User: How does this 93-residue minibinder sit on its target, an Fe2OG dioxygenase domain-containing protein from Polyphaga?

Target: MDNLQEYLVSKAPPSVFYIPDFITKEEEAHILDKVYSVPKPKWTNLSNRRLQDYGGVPHKNGMICEKIPTWLELYMKRISDLKLFGDGKTANHVLINEYLPDQGIMPHTDGPLFYPTVATISCGSHTILEFFNTDNRDTICNLLLEPRSLIILQDDMYNKYLHSISEIAEDEITDKCVNLIQCKNNYTVGQIVKRSVRVSLTIRNVPKVSKLKLWNL

Starting binder: SRAVIRALLAKLRRYADMDDDLYELILRIFDRAMEMSDPAAIARYAARSIDRLARVARRSPRVREFLEYLFSIIIDDGDSDDDDDGYDAGYGI

Modelled complex:
Amino acid sequence: MDNLQEYLVSKAPPSVFYIPDFITKEEEAHILDKVYSVPKPKWTNLSNRRLQDYGGVPHKNGMICEKIPTWLELYMKRISDLKLFGDGKTANHVLINEYLPDQGIMPHTDGPLFYPTVATISCGSHTILEFFNTDNRDTICNLLLEPRSLIILQDDMYNKYLHSISEIAEDEITDKCVNLIQCKNNYTVGQIVKRSVRVSLTIRNVPKVSKLKLWNL
Amino acid sequence: SRAVIRALLAKLRRYADMDDDLYELILRIFDRAMEMSDPAAIARYAARSIDRLARVARRSPRVREFLEYLFSIIIDDGDSDDDDDGYDAGYGI
Repeated sequence: MDNLQEYLVSKAPPSVFYIPDFITKEEEAHILDKVYSVPKPKWTNLSNRRLQDYGGVPHKNGMICEKIPTWLELYMKRISDLKLFGDGKTANHVLINEYLPDQGIMPHTDGPLFYPTVATISCGSHTILEFFNTDNRDTICNLLLEPRSLIILQDDMYNKYLHSISEIAEDEITDKCVNLIQCKNNYTVGQIVKRSVRVSLTIRNVPKVSKLKLWNL
Repeated sequence: SRAVIRALLAKLRRYADMDDDLYELILRIFDRAMEMSDPAAIARYAARSIDRLARVARRSPRVREFLEYLFSIIIDDGDSDDDDDGYDAGYGI
């Protein structure tokens, strides 16, 4: 796992790395068990998904840090060991999303509060991540994200292009999918893949933190 | 942003284990502050509000610092022409 360059998606703009089977089925099951065992107030319901936030709430005045559960720190360390966040920096923020089959997220960028490399682990279901040109909204490319995979976005793929997940329950694989040769499973253009419930762990570094800590209140 | 303030107040309630009456008072104070536009007026309101809360709650210096941090967000964001900047609780894929 030390040579990230072998996972580069060469047909995407710089830079996307796609790692199939980054976690095992046992690790996936463990993650799902922990995610669904939280008290109800840990969930925030949005119109098109629900989420759990870990590490704090990012803000330009500095993130007030929150303790992160030990089970989640394990995966944050694996990501930090890939050296994604600049010299000596580690992951300190995780957003967990749950998508039901017909749920998604509108086109966006993740914005300037995070170090501009992001890592996402997928659990449960595949999805199609779509990228659009910000100016004219033309499709740049699509990525098929398998269960247990890791995707890493940096450079223009983080800063420049919009990304989204369509609100549909079935995905048709098109020639816009640029990572099919790297996928664990064999997919063909025209194939229909039904979504099930997807849980993702989006792992980031927030560079600006406050001296305040939530656990000291 | 309003969404950031609301998220942080929910965390304050959990971590500081405050009763409902105190939490409701804090909510009203920050709702009023977020309706104000003059940073100097917000700063004066913040000082009075923190003094009021200290007398009522006898909370730790850390809770005071947390409340001061929240007012700083309102003051720093209050010069924006758009008070509803569309903060989503998170952008994850």

Model: It uses two helices and a tail. In helix 1, Lys11 forms salt bridges with target Asp53 and Glu66, and Tyr15 lies against Leu214, Trp215 and Leu217. In helix 4, Phe66 meets target Ile64, Leu214 and Leu217, while Ser72, Asp76 and Asp77 hydrogen-bond to Asn61 or His59. Tail residues 91 to 93 make backbone hydrogen bonds to the target's strands. All structures and binding outcomes here are computed, and none is measured.

User: What does Glu65Tyr/Tyr91Glu do? Glu65 rests against target Leu212, while Tyr91 touches Ile105 and His108 and bonds through its backbone to Arg204.

Model: This variant is predicted to bind worse. Tyr65 still meets Leu212, and Glu91 gains a salt bridge to target Arg49, but the His108 contact and Arg204 bond disappear, as does binder Gly92's bond to Tyr99. The new charge may pull the tail out of place, though neither mutation is isolated.

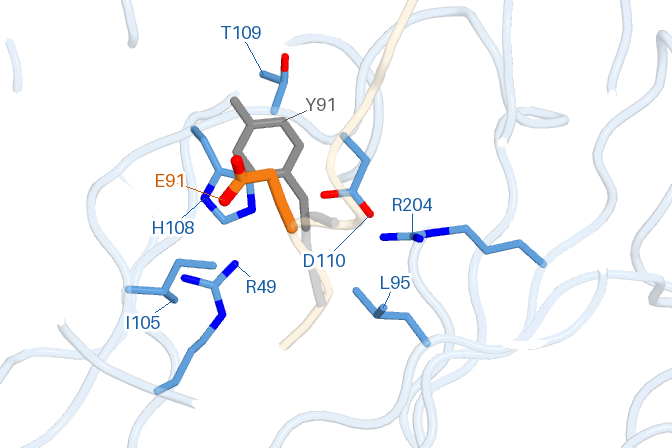
Tyr91Glu near target Arg49, His108 and Arg204, with the old side chain gray, the new one orange and target residues blue. Only one of the repeated predictions is pictured each time, with dashes for its possible hydrogen bonds; the text counts only contacts that most of the models share.

User: And Ala10Arg/Gly90Phe? Ala10 in helix 1 has no lasting target contact, and Gly90 in the tail only grazes Leu95.

Model: The modelled interface improves, and this variant becomes the baseline. Arg10 hydrogen-bonds to target Thr44, while Phe90 lies against Leu51 and makes a backbone bond to Arg49. Binder Val4 also reaches Val57, although Ile93 loses its bond to Thr202. Covering a nonpolar patch and adding polar contacts could both contribute.

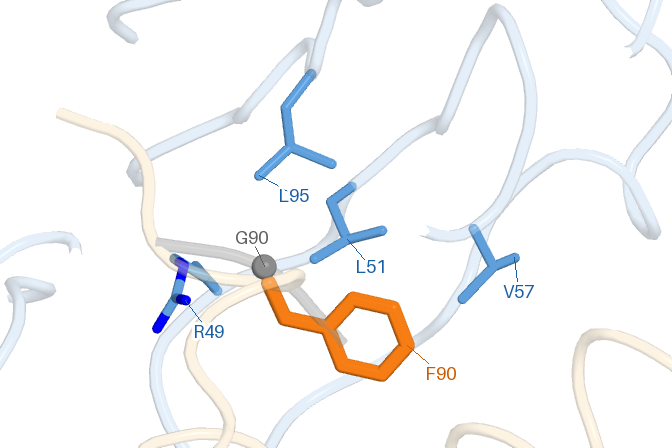
Gly90Phe among target Arg49, Leu51, Val57 and Leu95.

User: What about Phe66Thr/Ile73Arg in helix 4? Phe66 covers target Ile64, Leu214 and Leu217, and Ile73 touches His59.

Model: The variant is far less likely to bind, by the model, which cannot place it reliably. Losing a large hydrophobic side chain or putting a long, charged one beside His59 could be responsible.

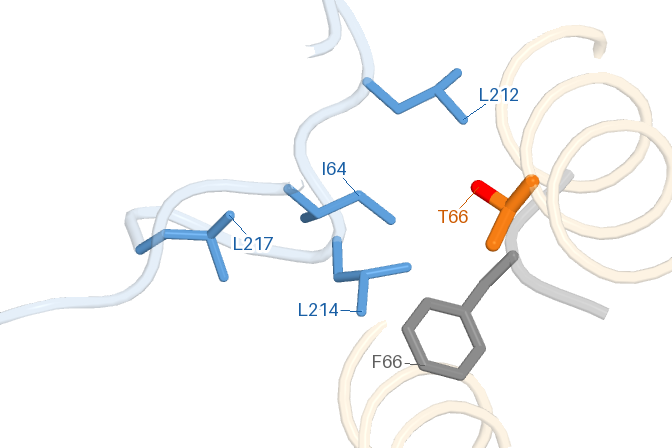
Phe66Thr beside target Ile64, Leu214 and Leu217.

User: How does Ile73Met fare alone, at that same His59 contact?

Model: It is predicted to weaken binding greatly. Met73 still touches His59 and binder Tyr69 picks up Leu212, but Ser72 loses its hydrogen bond to target Asn61. A longer, unbranched side chain may shift the helix against this loop.

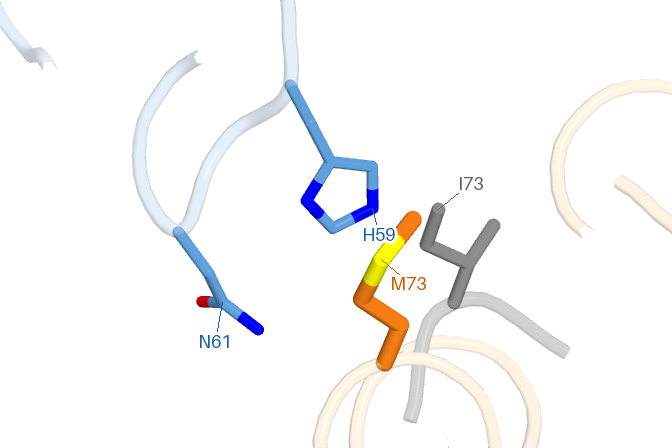
Ile73Met beside target His59 and Asn61.

User: What happens with Ile73His/Ile93Glu? Ile73 meets His59, while the terminal Ile93 touches target Thr120 and Leu129 and makes backbone bonds to Arg198 and Ser200.

Model: The pair is expected to hurt severely, and no dependable bound arrangement emerges. Glutamate may be costly to bury beside Leu129, and histidine may fit poorly at 73, but their effects cannot be separated.

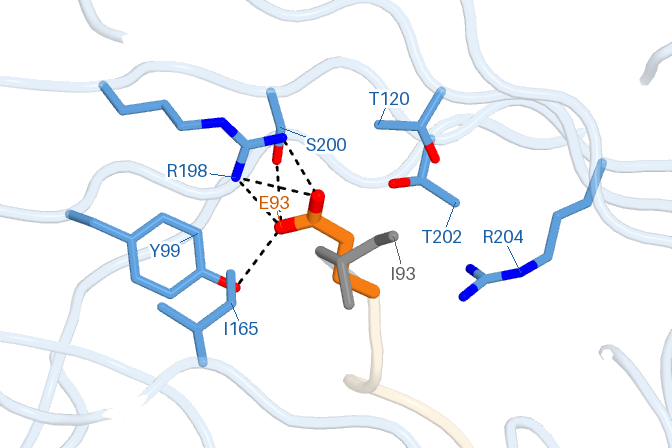
Ile93Glu near target Thr120, Arg198 and Ser200.

User: And Phe90Trp/Tyr91Leu? Phe90 contacts target Leu51 and Arg49, and Tyr91 contacts His108 and Arg204.

Model: Predicted binding is about the same, so the baseline stays. Trp90 also reaches target Thr44 and Leu46, Leu91 touches His108, and both backbone bonds persist. The extra contacts bring no evident gain, though the mutations could offset each other.

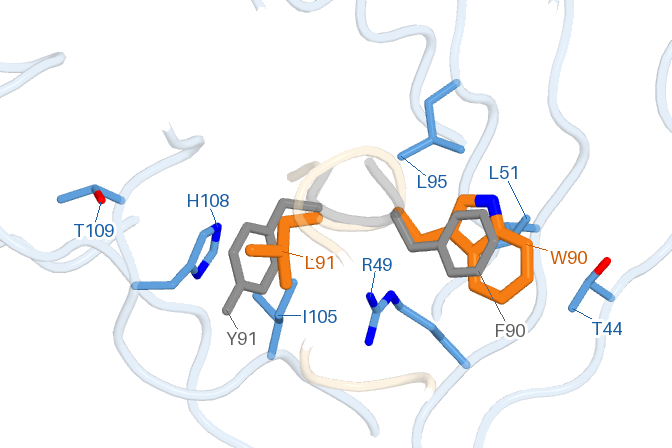
Phe90Trp/Tyr91Leu near target Thr44, Arg49, Leu51 and His108.

User: What does Val63Asn do in helix 4, where the valine just brushes target Leu217?

Model: The modelled interface deteriorates. Asn63 hydrogen-bonds to target Trp215 and several other contacts appear, but helix 1 loses Val4's contact with Val57, Lys11's with Leu214 and Arg14's salt bridge to Glu66. A polar group at this hydrophobic edge may reposition the helices.

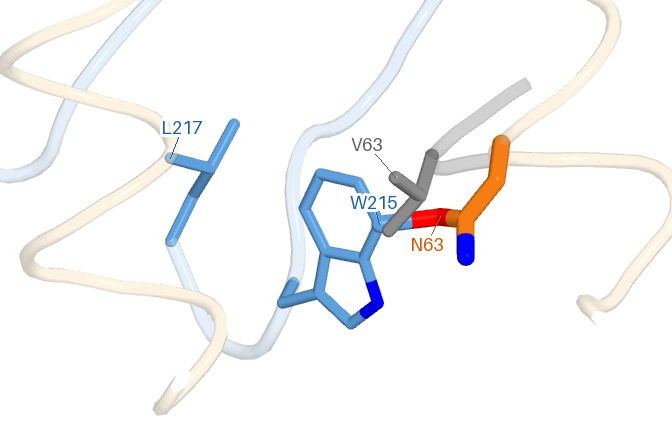
Val63Asn beside target Trp215 and Leu217.

User: What about Phe66Leu/Ile73Thr, at the Ile64, Leu214 and Leu217 patch and the His59 contact?

Model: This variant is predicted to bind much worse. Leu66 retains only Leu217. Thr73 still meets His59, but binder Ser72's bond to Asn61 is gone. Leucine may be too small to span the patch, or threonine too polar for its site.

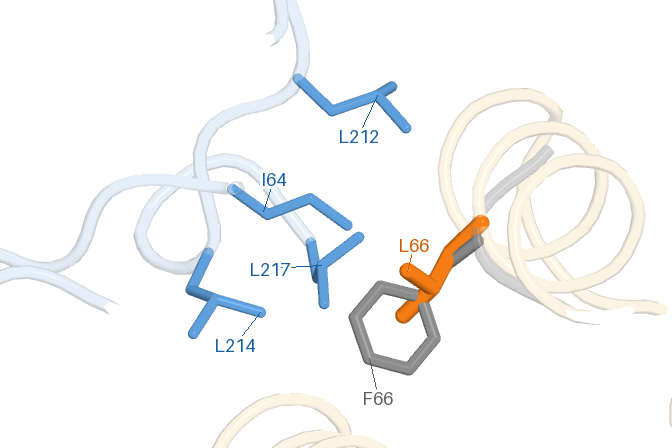
Phe66Leu beside target Ile64, Leu214 and Leu217.

User: How does Ile73Val fare against target His59?

Model: It is predicted to strengthen binding and joins Arg10 and Phe90 in the baseline. Val73 keeps the His59 contact, Ser72 keeps its bond, and binder Arg62 now touches Leu217. Valine is branched and nonpolar like isoleucine but one carbon smaller, which may let the helix settle better. That would also fit the methionine result.

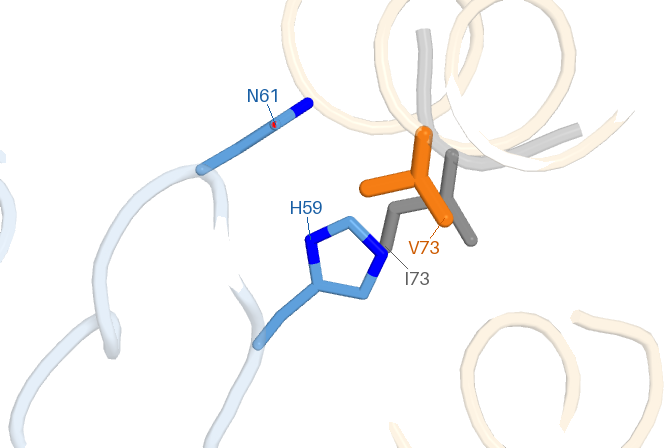
Ile73Val beside target His59 and Asn61.

User: And Ala47Glu/Tyr91Asn? Ala47 in helix 3 has no persistent target contact, while Tyr91 meets His108 and Arg204.

Model: The model shows essentially no change, and the pair is not kept. Glu47 stays out of the interface. Asn91 touches target Ile105 and His108 and preserves the backbone bond to Arg204, which may matter more than the ring.

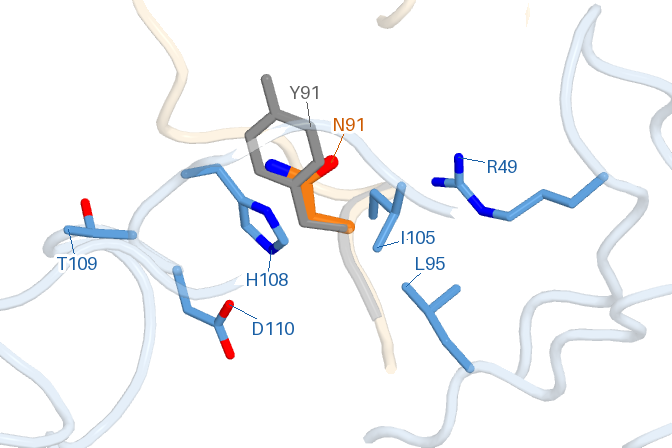
Tyr91Asn near target Arg49, Ile105 and His108.

User: What does Ala89Pro do in the tail, where the alanine touches target Pro58?

Model: Predicted binding holds level, leaving the baseline in place. Pro89 keeps that contact, and binder Tyr87 gains Gly111 and Pro112, while Arg14 loses its salt bridge to Glu66. The tail seems to accommodate proline's stiffer backbone here.

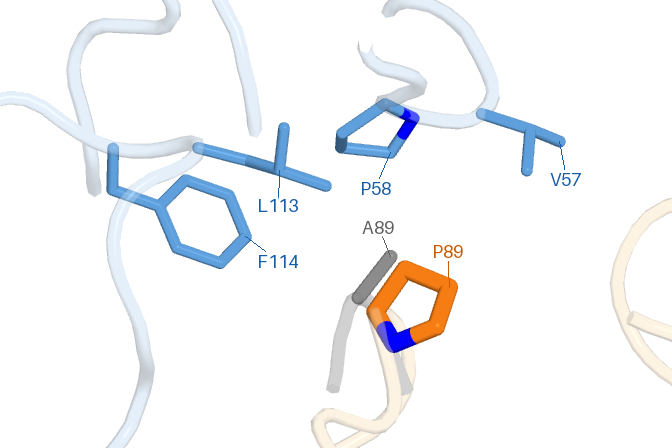
Ala89Pro near target Val57, Pro58 and Phe114.

User: What about Tyr91Asn by itself, at the His108 and Arg204 contacts?

Model: It is expected neither to help nor to hurt, and is not adopted. Asn91 again holds both contacts and adds Ile105. With the mutation isolated, the aromatic ring looks dispensable.

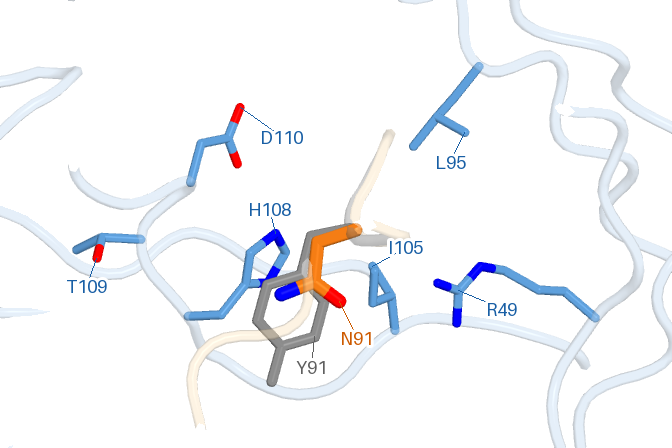
Tyr91Asn beside target Ile105, His108 and Thr109.

User: And Ala7Gln in helix 1, where the alanine only skims target Val57?

Model: The variant is about as likely to bind, by the model, so Ala7 remains. Gln7 lies against Val57 and hydrogen-bonds to target Thr44 and Asp53. Those bonds may simply replace ones to water.

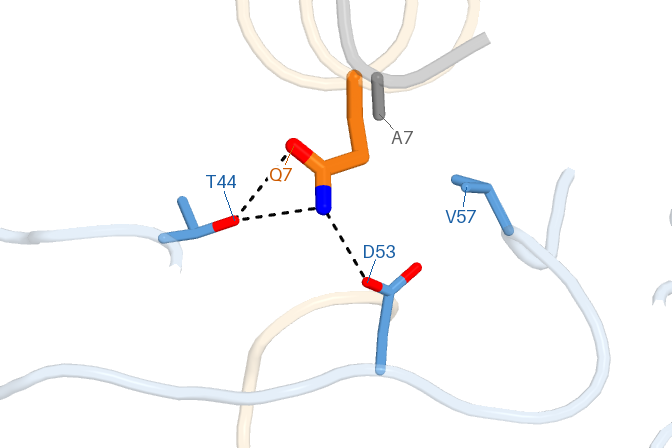
Ala7Gln near target Thr44, Asp53 and Val57.

User: How does Ala3Leu fare? Ala3, at the start of helix 1, makes no regular target contact.

Model: It makes no clear difference to predicted binding and is left out. Leu3 only grazes target Leu46, probably burying too little surface to matter.

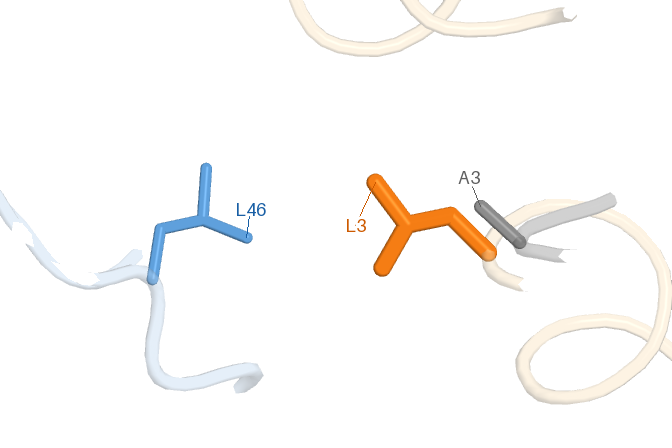
Ala3Leu near target Leu46.

User: What does Ala7Gln/Asp88Arg do? Ala7 skims target Val57, and Asp88 in the tail rests against Gly111.

Model: The modelled interface is comparable, and the baseline stands. Gln7 again bonds to Thr44 and Asp53, while Arg88 hydrogen-bonds to target Thr109 and touches Asp110 and Gly111. The contacts don't explain the lack of gain.

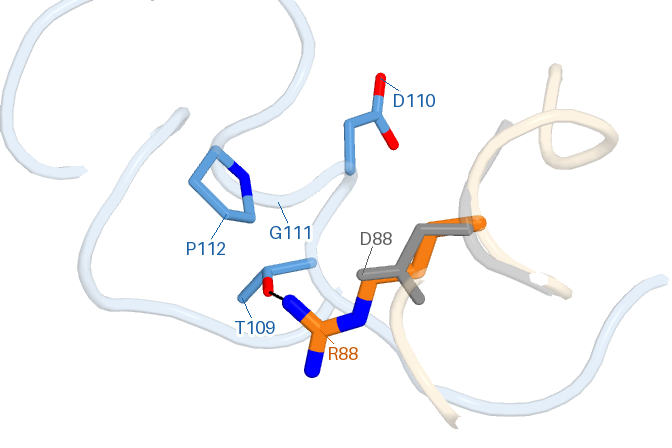
Asp88Arg beside target Thr109, Asp110 and Gly111.

User: Which design comes out best?

Model: The one carrying Ala10Arg/Ile73Val/Gly90Phe, which is predicted to bind better than the start and has a confidently modelled interface. Phe90 lies against target Leu51 and Val57, but Arg10's bond to Thr44 does not show in this structure.

Final binder: SRAVIRALLRKLRRYADMDDDLYELILRIFDRAMEMSDPAAIARYAARSIDRLARVARRSPRVREFLEYLFSVIIDDGDSDDDDDGYDAFYGI

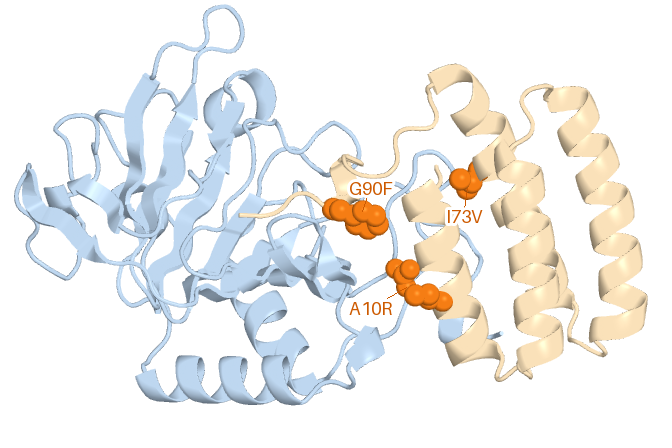
The whole final complex, with the target pale blue, the binder pale orange and the side chains changed from the start as orange spheres.

User: What does this target want from a binder?

Model: The predictions favor large hydrophobic side chains, binder Tyr15 and Phe66, over the target patch around Leu214 and Leu217, with Lys11 pairing with Asp53 and Glu66. Along the target's His59 to Asn61 loop, they favor a small, branched, nonpolar residue at 73, flanked by the hydrogen-bonding Ser72, Asp76 and Asp77.

In the tail, they favor an aromatic at 90 against Leu51, although phenylalanine's gain comes together with Arg10. They also favor keeping Ile93 against Thr120 and Leu129, and preserving the backbone bonds from 90 to 93. Position 91 accepts a smaller neutral residue, and added contacts at 3, 7 and 88 bring no clear predicted benefit.

The clearest things to avoid are methionine at 73 and asparagine at 63. Shrinking Phe66, making 73 polar or putting glutamate at 91 or 93 also looks unfavorable, though each appears only alongside another mutation.